# Reshaping a minibinder against an SCP domain-containing protein from Prunus

A tryptophan in a surface loop is the landmark of this site on the target, an SCP domain-containing protein from Prunus. Three side chains of the starting 78-residue minibinder gather around it. All structures and outcomes here are computed predictions, and none is an experimental measurement.

Target sequence: MGSVAKFLLAFLCINIWPQATEALRFQFRVQTANAHDFLRVHNNARKQIGLPPLEWDEKLAEFARHTANLRAVSGCGMIHSNGPYGENIFWGGGKQLWGGRFAVKSWSHEKKFYNHKTNSCVPGHMCGHYTQIVWKDTKRVGCARAACTNGGGHLIICNYDPPGNWLGEKPY

Starting binder: MSLTVDLGPDEDAADGITFRVRLHPDGTIQLRRVDNRPPSPALVERVRRRVRRHRLYPALVRRARPGRPVEVTYRVPA

In silico complex, binder last:
């Protein structure tokens, strides 16, 4: 590859990049599932009760991505990985592109069913997604989104380390 | 550090309730339910009892160290 060929390849990448960037920016403005979106909503929930923020962990995000991709091609079920991490799973169907902020907000809204004084949840409801988000000993989070094949919808998975939701223990 | 050992009954538990279990060297057993749903207190105590009585429990707990519990999986039939 001569100097002219290297220059032409760089020039083509530069000229194509603005169009790809515009498509990516459109995705980020409408329905994004990146680390910033996931972290901000997690850490907003933790700040409300005085907890230190979680840190993003790419190893956890890779684990979540692997699980989400496997489930997305095998029926898109909300099936837990059975790995060593805490785990929250969201599925959204229909024509809508589901985003990371929405998924984490949905889990965080379980706070309204959670009674901290008794460490209990209103019967018939779930609180375990919220209690994992606000688990005091959890330090790291990583998340990913996968599109369901041939059935529509999206899976969004977050993994947490150290895992929370140990029975009999309060999250905070 | 995780071991994938099914300590539940010998029967198929594919649709059962899955717990992650931490075995501590002091004999403490921590449980969390994988699907984040609240189990009854009776189920929790039954799981703890069956884990402690499992034939592999003495060997597994001997591998635990302070700060390094042994993690295993326990399934309860549906």
């Amino acid at each position: 590859m001569g100097s002219v060929a290297k220059f032409l390849l760089a020039f083509l990448c530069i000229n194509i990049w603005p169009q790809a960037t515009e498509a990516l920016r459109f995705q980020f403005r409408v329905q994004t599932a990146n680390a910033h979106d996931f972290l901000r909503v997690h850490n907003n929930a933790r700040k409300q009760i005085g907890l230190p923020p979680l840190e993003w962990d790419e190893k956890l995000a890779e684990f979540a991505r692997h699980t989400a991709n496997l489930r997305a091609v095998s029926g898109c079920g909300m099936i837990h990985s059975n790995g060593p991490y805490g785990e929250n799973i969201f599925w959204g169907g229909g024509k809508q592109l589901w985003g990371g902020r929405f998924a984490v907000k949905s889990w965080s809204h379980e706070k309204k069913f959670y009674n901290h004084k008794t460490n209990s949840c209103v019967p018939g409801h779930m609180c375990g997604h919220y209690t994992q988000i606000v688990w005091k000993d959890t330090k790291r989070v990583g998340c990913a989104r996968a599109a369901c094949t041939n059935g529509g919808g999206h899976l969004i998975i977050c993994n947490y380390d150290p895992p929370g939701n140990w029975l009999g223990e309060k999250p905070y | 550090m995780s071991l994938t050992v099914d300590l539940g009954p010998d029967e198929d538990a594919a649709d059962g309730i899955t717990f992650r279990v931490r075995l501590h060297p002091d004999g403490t057993i921590q449980l969390r339910r994988v699907d984040n749903r609240p189990p009854s207190p009776a189920l929790v105590e039954r799981v703890r009892r069956r884990v402690r009585r499992h034939r592999l429990y003495p060997a597994l707990v001997r591998r635990a160290r302070p700060g390094r519990p042994v993690e295993v999986t326990y399934r309860v039939p549906a």

Residues numbered 80 or higher belong to the target; all others named here are the binder's. Arg22, Gln30 and Arg32 lie against that tryptophan, Trp166, while Leu31 shares a backbone hydrogen bond with Leu167. The loop after the binder's third strand reaches across to His80, Glu87, Met126 and Gly128. Each variant is compared with the working design, the best so far.

## Phenylalanine in place of Tyr57

Tyr57, in the second helix, has no stable contact with the target. Phenylalanine ranks about the same and is not kept. It makes no contact either, so the missing hydroxyl seems to matter little.

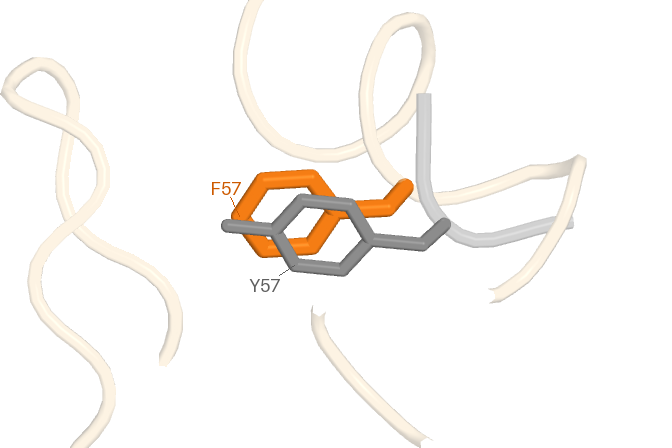
Phenylalanine in place of Tyr57, with the old side chain gray and the new one orange; target residues, blue when present, are too distant to appear. Dashes in these pictures mark polar contacts in a single prediction; the discussion ignores those that don't recur across predictions.

## Serine in place of Arg32, glutamine in place of Arg37

Arg32, on the third strand, hydrogen-bonds to the backbone of Tyr85 and rests against Pro163 and Trp166. Arg37, in the loop, leans on Met126. The double replacement ranks worse. The binder can no longer be placed confidently, and the loss cannot be assigned to either change alone.

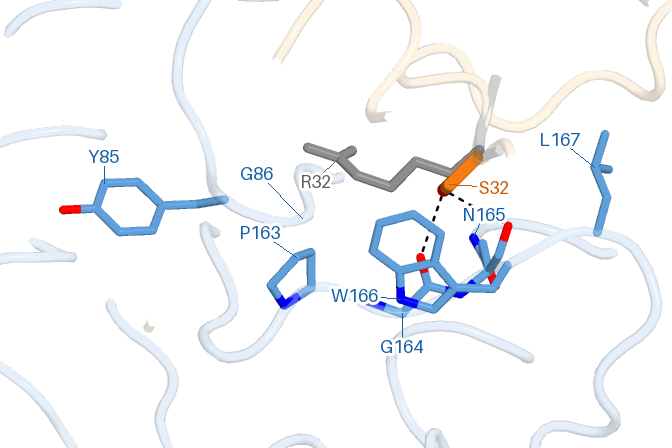
Serine in place of Arg32, near target Tyr85, Pro163 and Trp166.

## Valine in place of Arg32

Here only Arg32, the link between Tyr85 and Trp166, changes. Valine comes out far behind in the prediction, with no reliable binding arrangement. A short, branched hydrocarbon probably lacks the reach, and it cannot donate arginine's hydrogen bond.

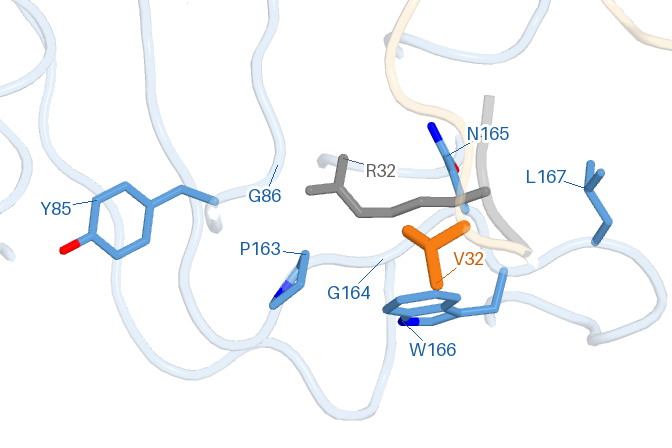
Valine in place of Arg32, laid onto the earlier design's pose beside target Tyr85, Pro163 and Trp166.

## Phenylalanine in place of Arg32

Phenylalanine puts a large, flat ring where arginine meets Pro163 and Trp166. The calculation strongly disfavors it, and the pose is uncertain. Aromatic rings often sit well against proline and tryptophan, so this suggests that the site needs arginine's polar tip as well as its bulk.

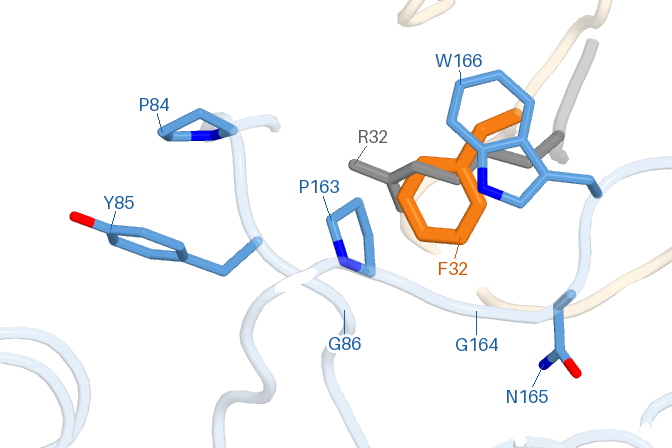
Phenylalanine in place of Arg32, near target Pro84, Tyr85, Pro163 and Trp166.

## Phenylalanine in place of Leu31, leucine in place of Arg32

Leu31 holds Leu167 through its backbone, next to Arg32 and its contacts with Tyr85, Pro163 and Trp166. Replacing both ranks far lower and gives no dependable pose. Losing the arginine could be explanation enough, so the effect of Phe31 remains unknown.

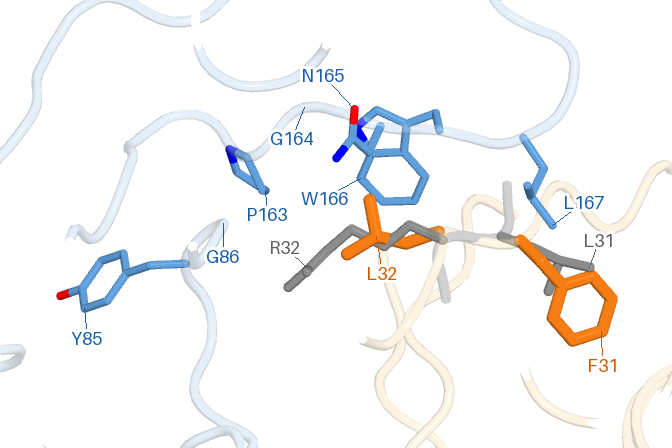
Leucine in place of Arg32 and phenylalanine in place of Leu31, near target Tyr85, Trp166 and Leu167.

## Alanine in place of Glu45

Glu45 sits in the first helix with no lasting target contact. Alanine ranks better and enters the working design. It does not touch the target either, so direct contacts do not explain the gain. Alanine's preference for helices may steady the fold.

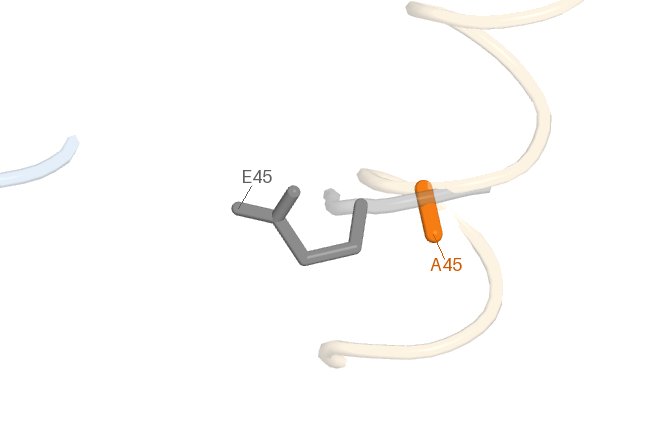
Alanine in place of Glu45, with no target residue close enough to draw.

## Aspartate in place of Asn36

In the working design, loop residue Asn36 lies against Gly128 and hydrogen-bonds to Asn88, Asn165 and the backbone of Glu87. Aspartate, similar in shape, is predicted to be harmful. It trades those partners for Met126 and His129, hydrogen-bonding to the latter. Arg32 also loses a bond to the Pro84 backbone, and Arg37 leaves Met126. A carboxylate cannot donate hydrogen bonds as the amide does, which probably undoes the network.

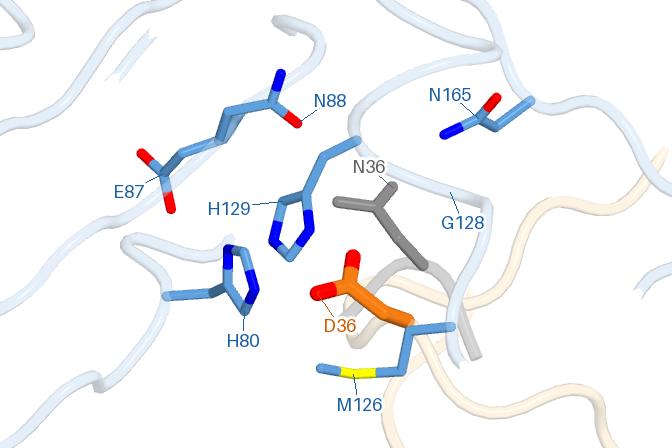
Aspartate in place of Asn36, among target Glu87, Asn88, His129 and Asn165.

## Serine in place of Asn36

Serine puts a small hydroxyl where the amide joins Glu87, Asn88 and Asn165. This variant ranks far worse. Ser36 touches Gly128 and His129 but makes none of those hydrogen bonds, probably because it is too short. Val44 gains contact with Leu167, while Arg32 again loses its bond to Pro84.

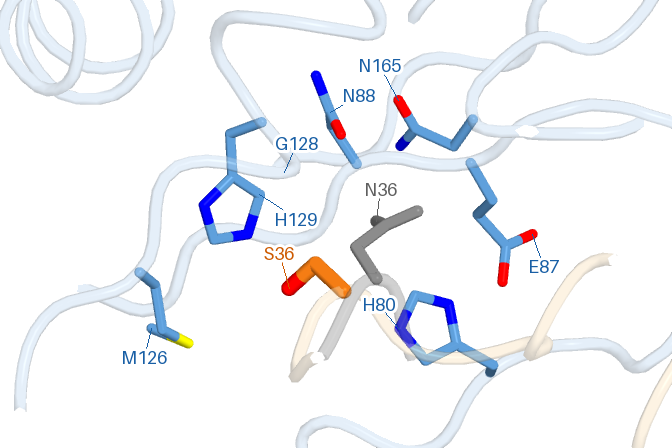
Serine in place of Asn36, among target Glu87, Asn88, Gly128 and His129.

## Lysine in place of Arg22, proline in place of Leu31, methionine in place of Val44

Arg22, on the second strand, rests on Trp166. Leu31 bonds to the Leu167 backbone, and Val44, in the first helix, only grazes that leucine. The variant comes out far behind.

Yet Lys22 still meets Trp166, Pro31 keeps the backbone bond, and both Pro31 and Met44 press on Leu167. Arg20 and Glu71 also reach Trp166, although Arg32 loses its bond to Pro84. The contacts hardly explain so large a drop. Proline may strain the strand, but its effect is not isolated.

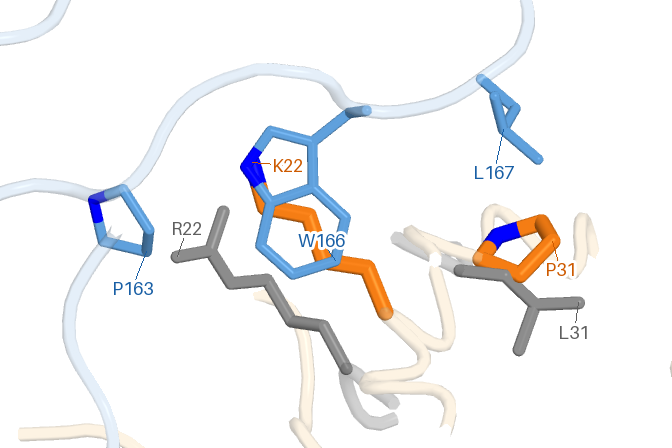
Proline in place of Leu31 and lysine in place of Arg22, beside target Pro163, Trp166 and Leu167.

## Valine in place of Thr18, methionine in place of Pro39

Thr18, on the second strand, just brushes Asn82, and Pro39, in the loop, lies against Leu167. The pair is favored by the calculation, and both are carried forward. Val18 settles against Asn82, Met39 keeps the contact with Leu167, and Leu31 and Val44 now pack there too. A fuller hydrophobic cluster around that leucine is a plausible reason, though neither replacement can be credited alone.

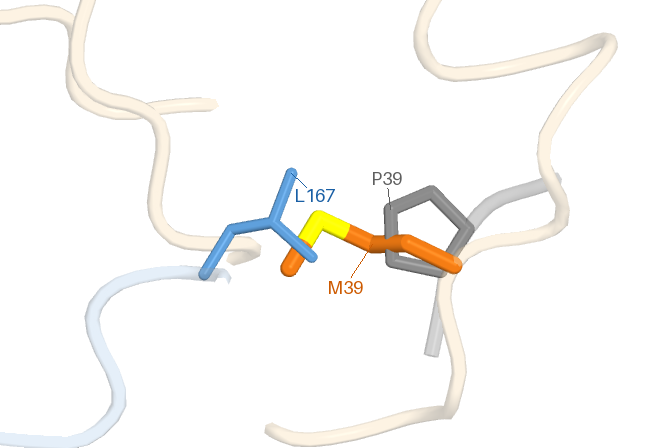
Methionine in place of Pro39, beside target Leu167.

## Serine in place of Asp35

Asp35, in the loop, makes only glancing contact with His80 and Met126. Serine ranks far lower. It still skims His80, and the loss of one faint contact explains little. Aspartate may instead help shape the loop that presents Asn36.

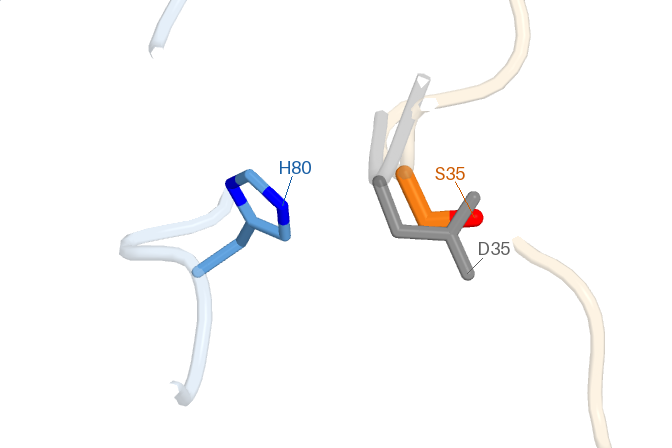
Serine in place of Asp35, beside target His80.

## Tryptophan in place of Gln30 and Val44, serine in place of Asp35

Gln30, on the third strand, lies on Trp166 and hydrogen-bonds to Glu169. Val44 touches Leu167, and Asp35 brushes His80 and Met126. The combination is strongly disfavored, with no trustworthy pose. Ser35 alone already carries a large penalty, so any crowding by the two tryptophans is conjecture.

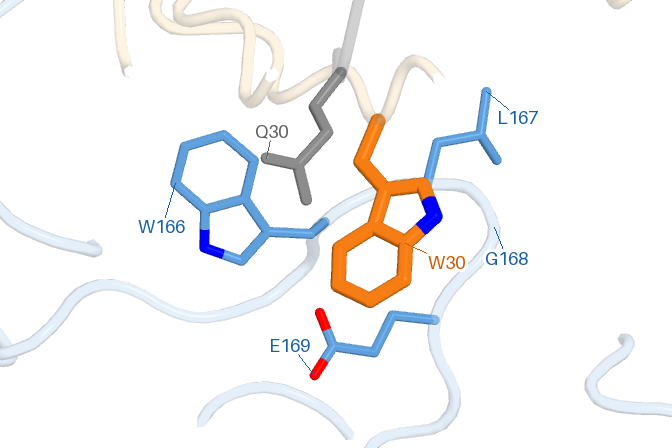
Tryptophan in place of Gln30, near target Trp166, Leu167 and Glu169.

## Valine in place of Leu31, lysine in place of Asn36, serine in place of Glu71

Leu31 bonds to and packs against Leu167, Asn36 holds its polar network, and Glu71, on the fourth strand, grazes Trp166. Together the replacements rank far worse.

Val31 preserves both contacts, while Ser71 has none. Lys36 keeps the Glu87 backbone bond and touches Met126, Gly128 and His129, but gives up Asn88 and Asn165. Arg20 exchanges its Pro84 contact for bonds to the Ser81 and Gly83 backbones, and Arg37 leaves Met126. Given the other variants at position 36, the missing amide is the likeliest cause.

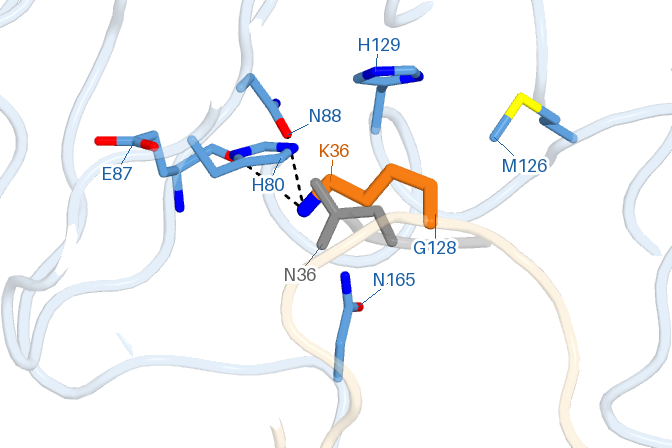
Lysine in place of Asn36, among target Glu87, Asn88, Met126 and Asn165.

## Asparagine in place of Arg22, alanine in place of Gln30

Both original residues flank Trp166, and Gln30 also bonds to Glu169. The shorter pair ranks lower. Each still touches the tryptophan, but the Glu169 bond disappears, as does the contact between Arg20 and Pro84. The lost bond and thinner cover over the ring may both contribute.

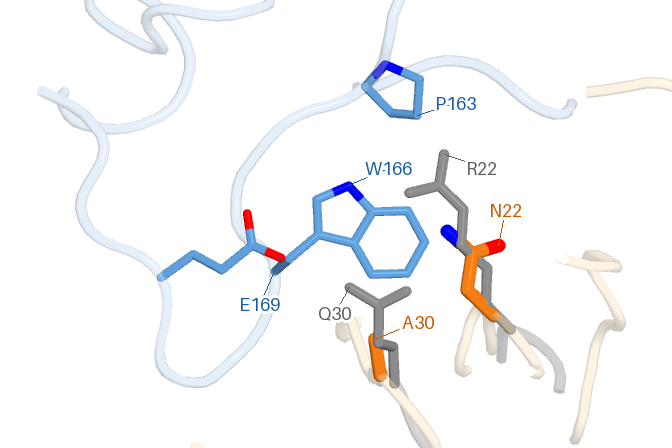
Alanine in place of Gln30 and asparagine in place of Arg22, near target Pro163, Trp166 and Glu169.

## Isoleucine in place of Val76

Val76, on the fourth strand, has no persistent target contact. Isoleucine is predicted to be harmless but no better, and the working design stays as it is. Ile76 remains off the interface, and Arg37 loses its Met126 contact without evident cost.

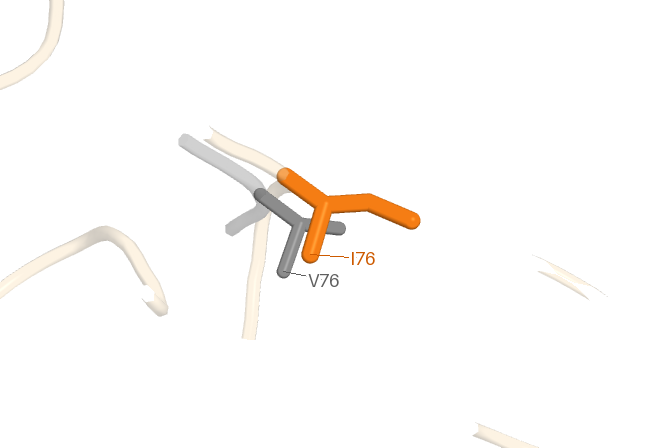
Isoleucine in place of Val76, with no target residue near enough to show.

## Proline in place of Glu11 and Ala78, isoleucine in place of Val76

Glu11 lies in a loop and Ala78 ends the chain; like Val76, neither steadily contacts the target. This variant comes out ahead, and all three replacements join the working design.

The new residues also stay off the interface. Elsewhere, Arg48 gains a hydrogen bond to the Leu167 backbone, while Arg20 stops packing on Pro84 and Leu31 on Leu167. Since Ile76 alone is neutral, one or both prolines may be responsible, perhaps by stiffening the chain.

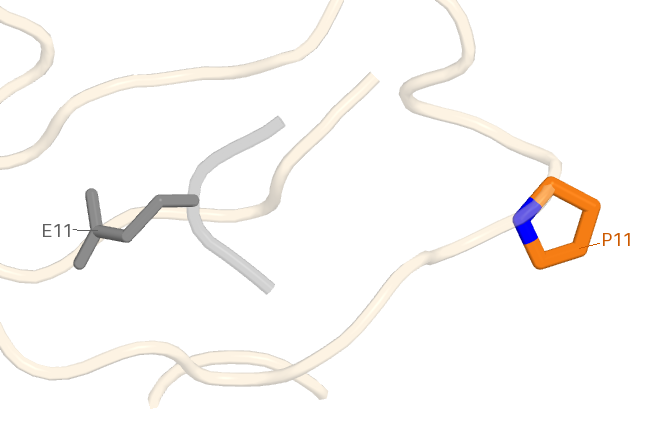
Proline in place of Glu11, with the old binder laid onto the new pose and no target residue close enough to draw.

## Alanine in place of Val34, leucine in place of Asp35

In the loop, Val34 rests on His80, and Asp35 lightly touches His80 and Met126. The calculation ranks this pair far lower. Ala34 loses His80 and Leu35 takes over that contact, while Asn36 parts from Glu87, Asn88 and Gly128. New bonds from Arg20 to the Asn82 and Gly83 backbones do not compensate, nor does Arg32 touching Gly164. The loop has probably shifted, pulling Asn36 out of position.

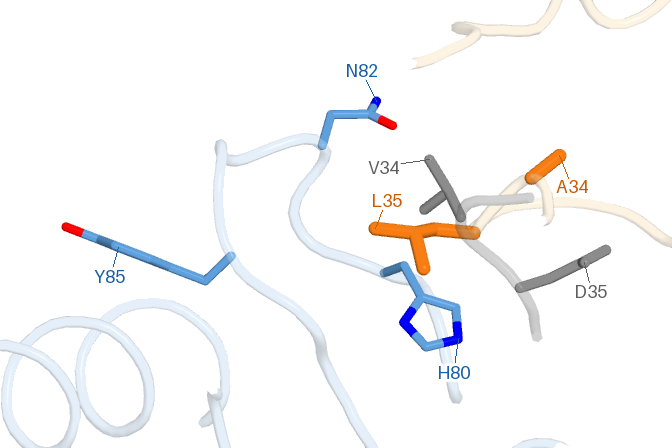
Leucine in place of Asp35 and alanine in place of Val34, near target His80, Asn82 and Tyr85.

## Leucine in place of Val18

In the current working design, Val18 only just reaches Asn82. Leucine ranks about level and is not adopted. Its longer side chain does pack against Asn82, but extra hydrocarbon beside a polar residue apparently adds little.

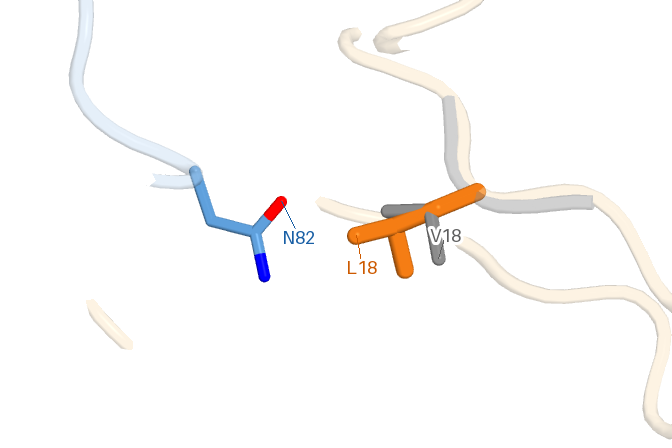
Leucine in place of Val18, beside target Asn82.

## The resulting design

The best design carries Pro11, Val18, Met39, Ala45, Ile76 and Pro78. It ranks far better than the start, and its interface is predicted with confidence.

Final sequence: MSLTVDLGPDPDAADGIVFRVRLHPDGTIQLRRVDNRPMSPALVARVRRRVRRHRLYPALVRRARPGRPVEVTYRIPP

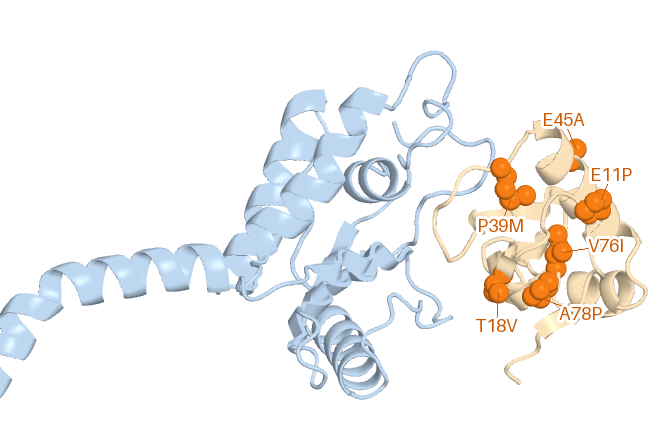
The whole final complex, with the target pale blue, the binder pale orange and the side chains that differ from the start as orange spheres.

## What this target wants from a binder

The predictions favor two polar anchors. Arginine at binder position 32 lies along Pro163 and Trp166 while bonding to the Tyr85 backbone. Asparagine at 36 offers a compact amide to Glu87, Asn88 and Asn165, probably positioned with help from Asp35 and from Val34 resting on His80.

Around Trp166, the calculation prefers the long polar pair Arg22 and Gln30, with the glutamine also bonding to Glu169. At Leu167, the favored design combines backbone hydrogen bonds from Leu31 and Arg48 with hydrophobic packing from Met39 and Val44.

The predictions argue against hydrophobic replacements at 32, shorter or charged residues at 36, and serine at 35. Proline at 31 and tryptophans at 30 and 44 are suspect, though seen only alongside other changes. The predicted gains come with the anchors intact, from replacements at the rim of the interface or beyond it.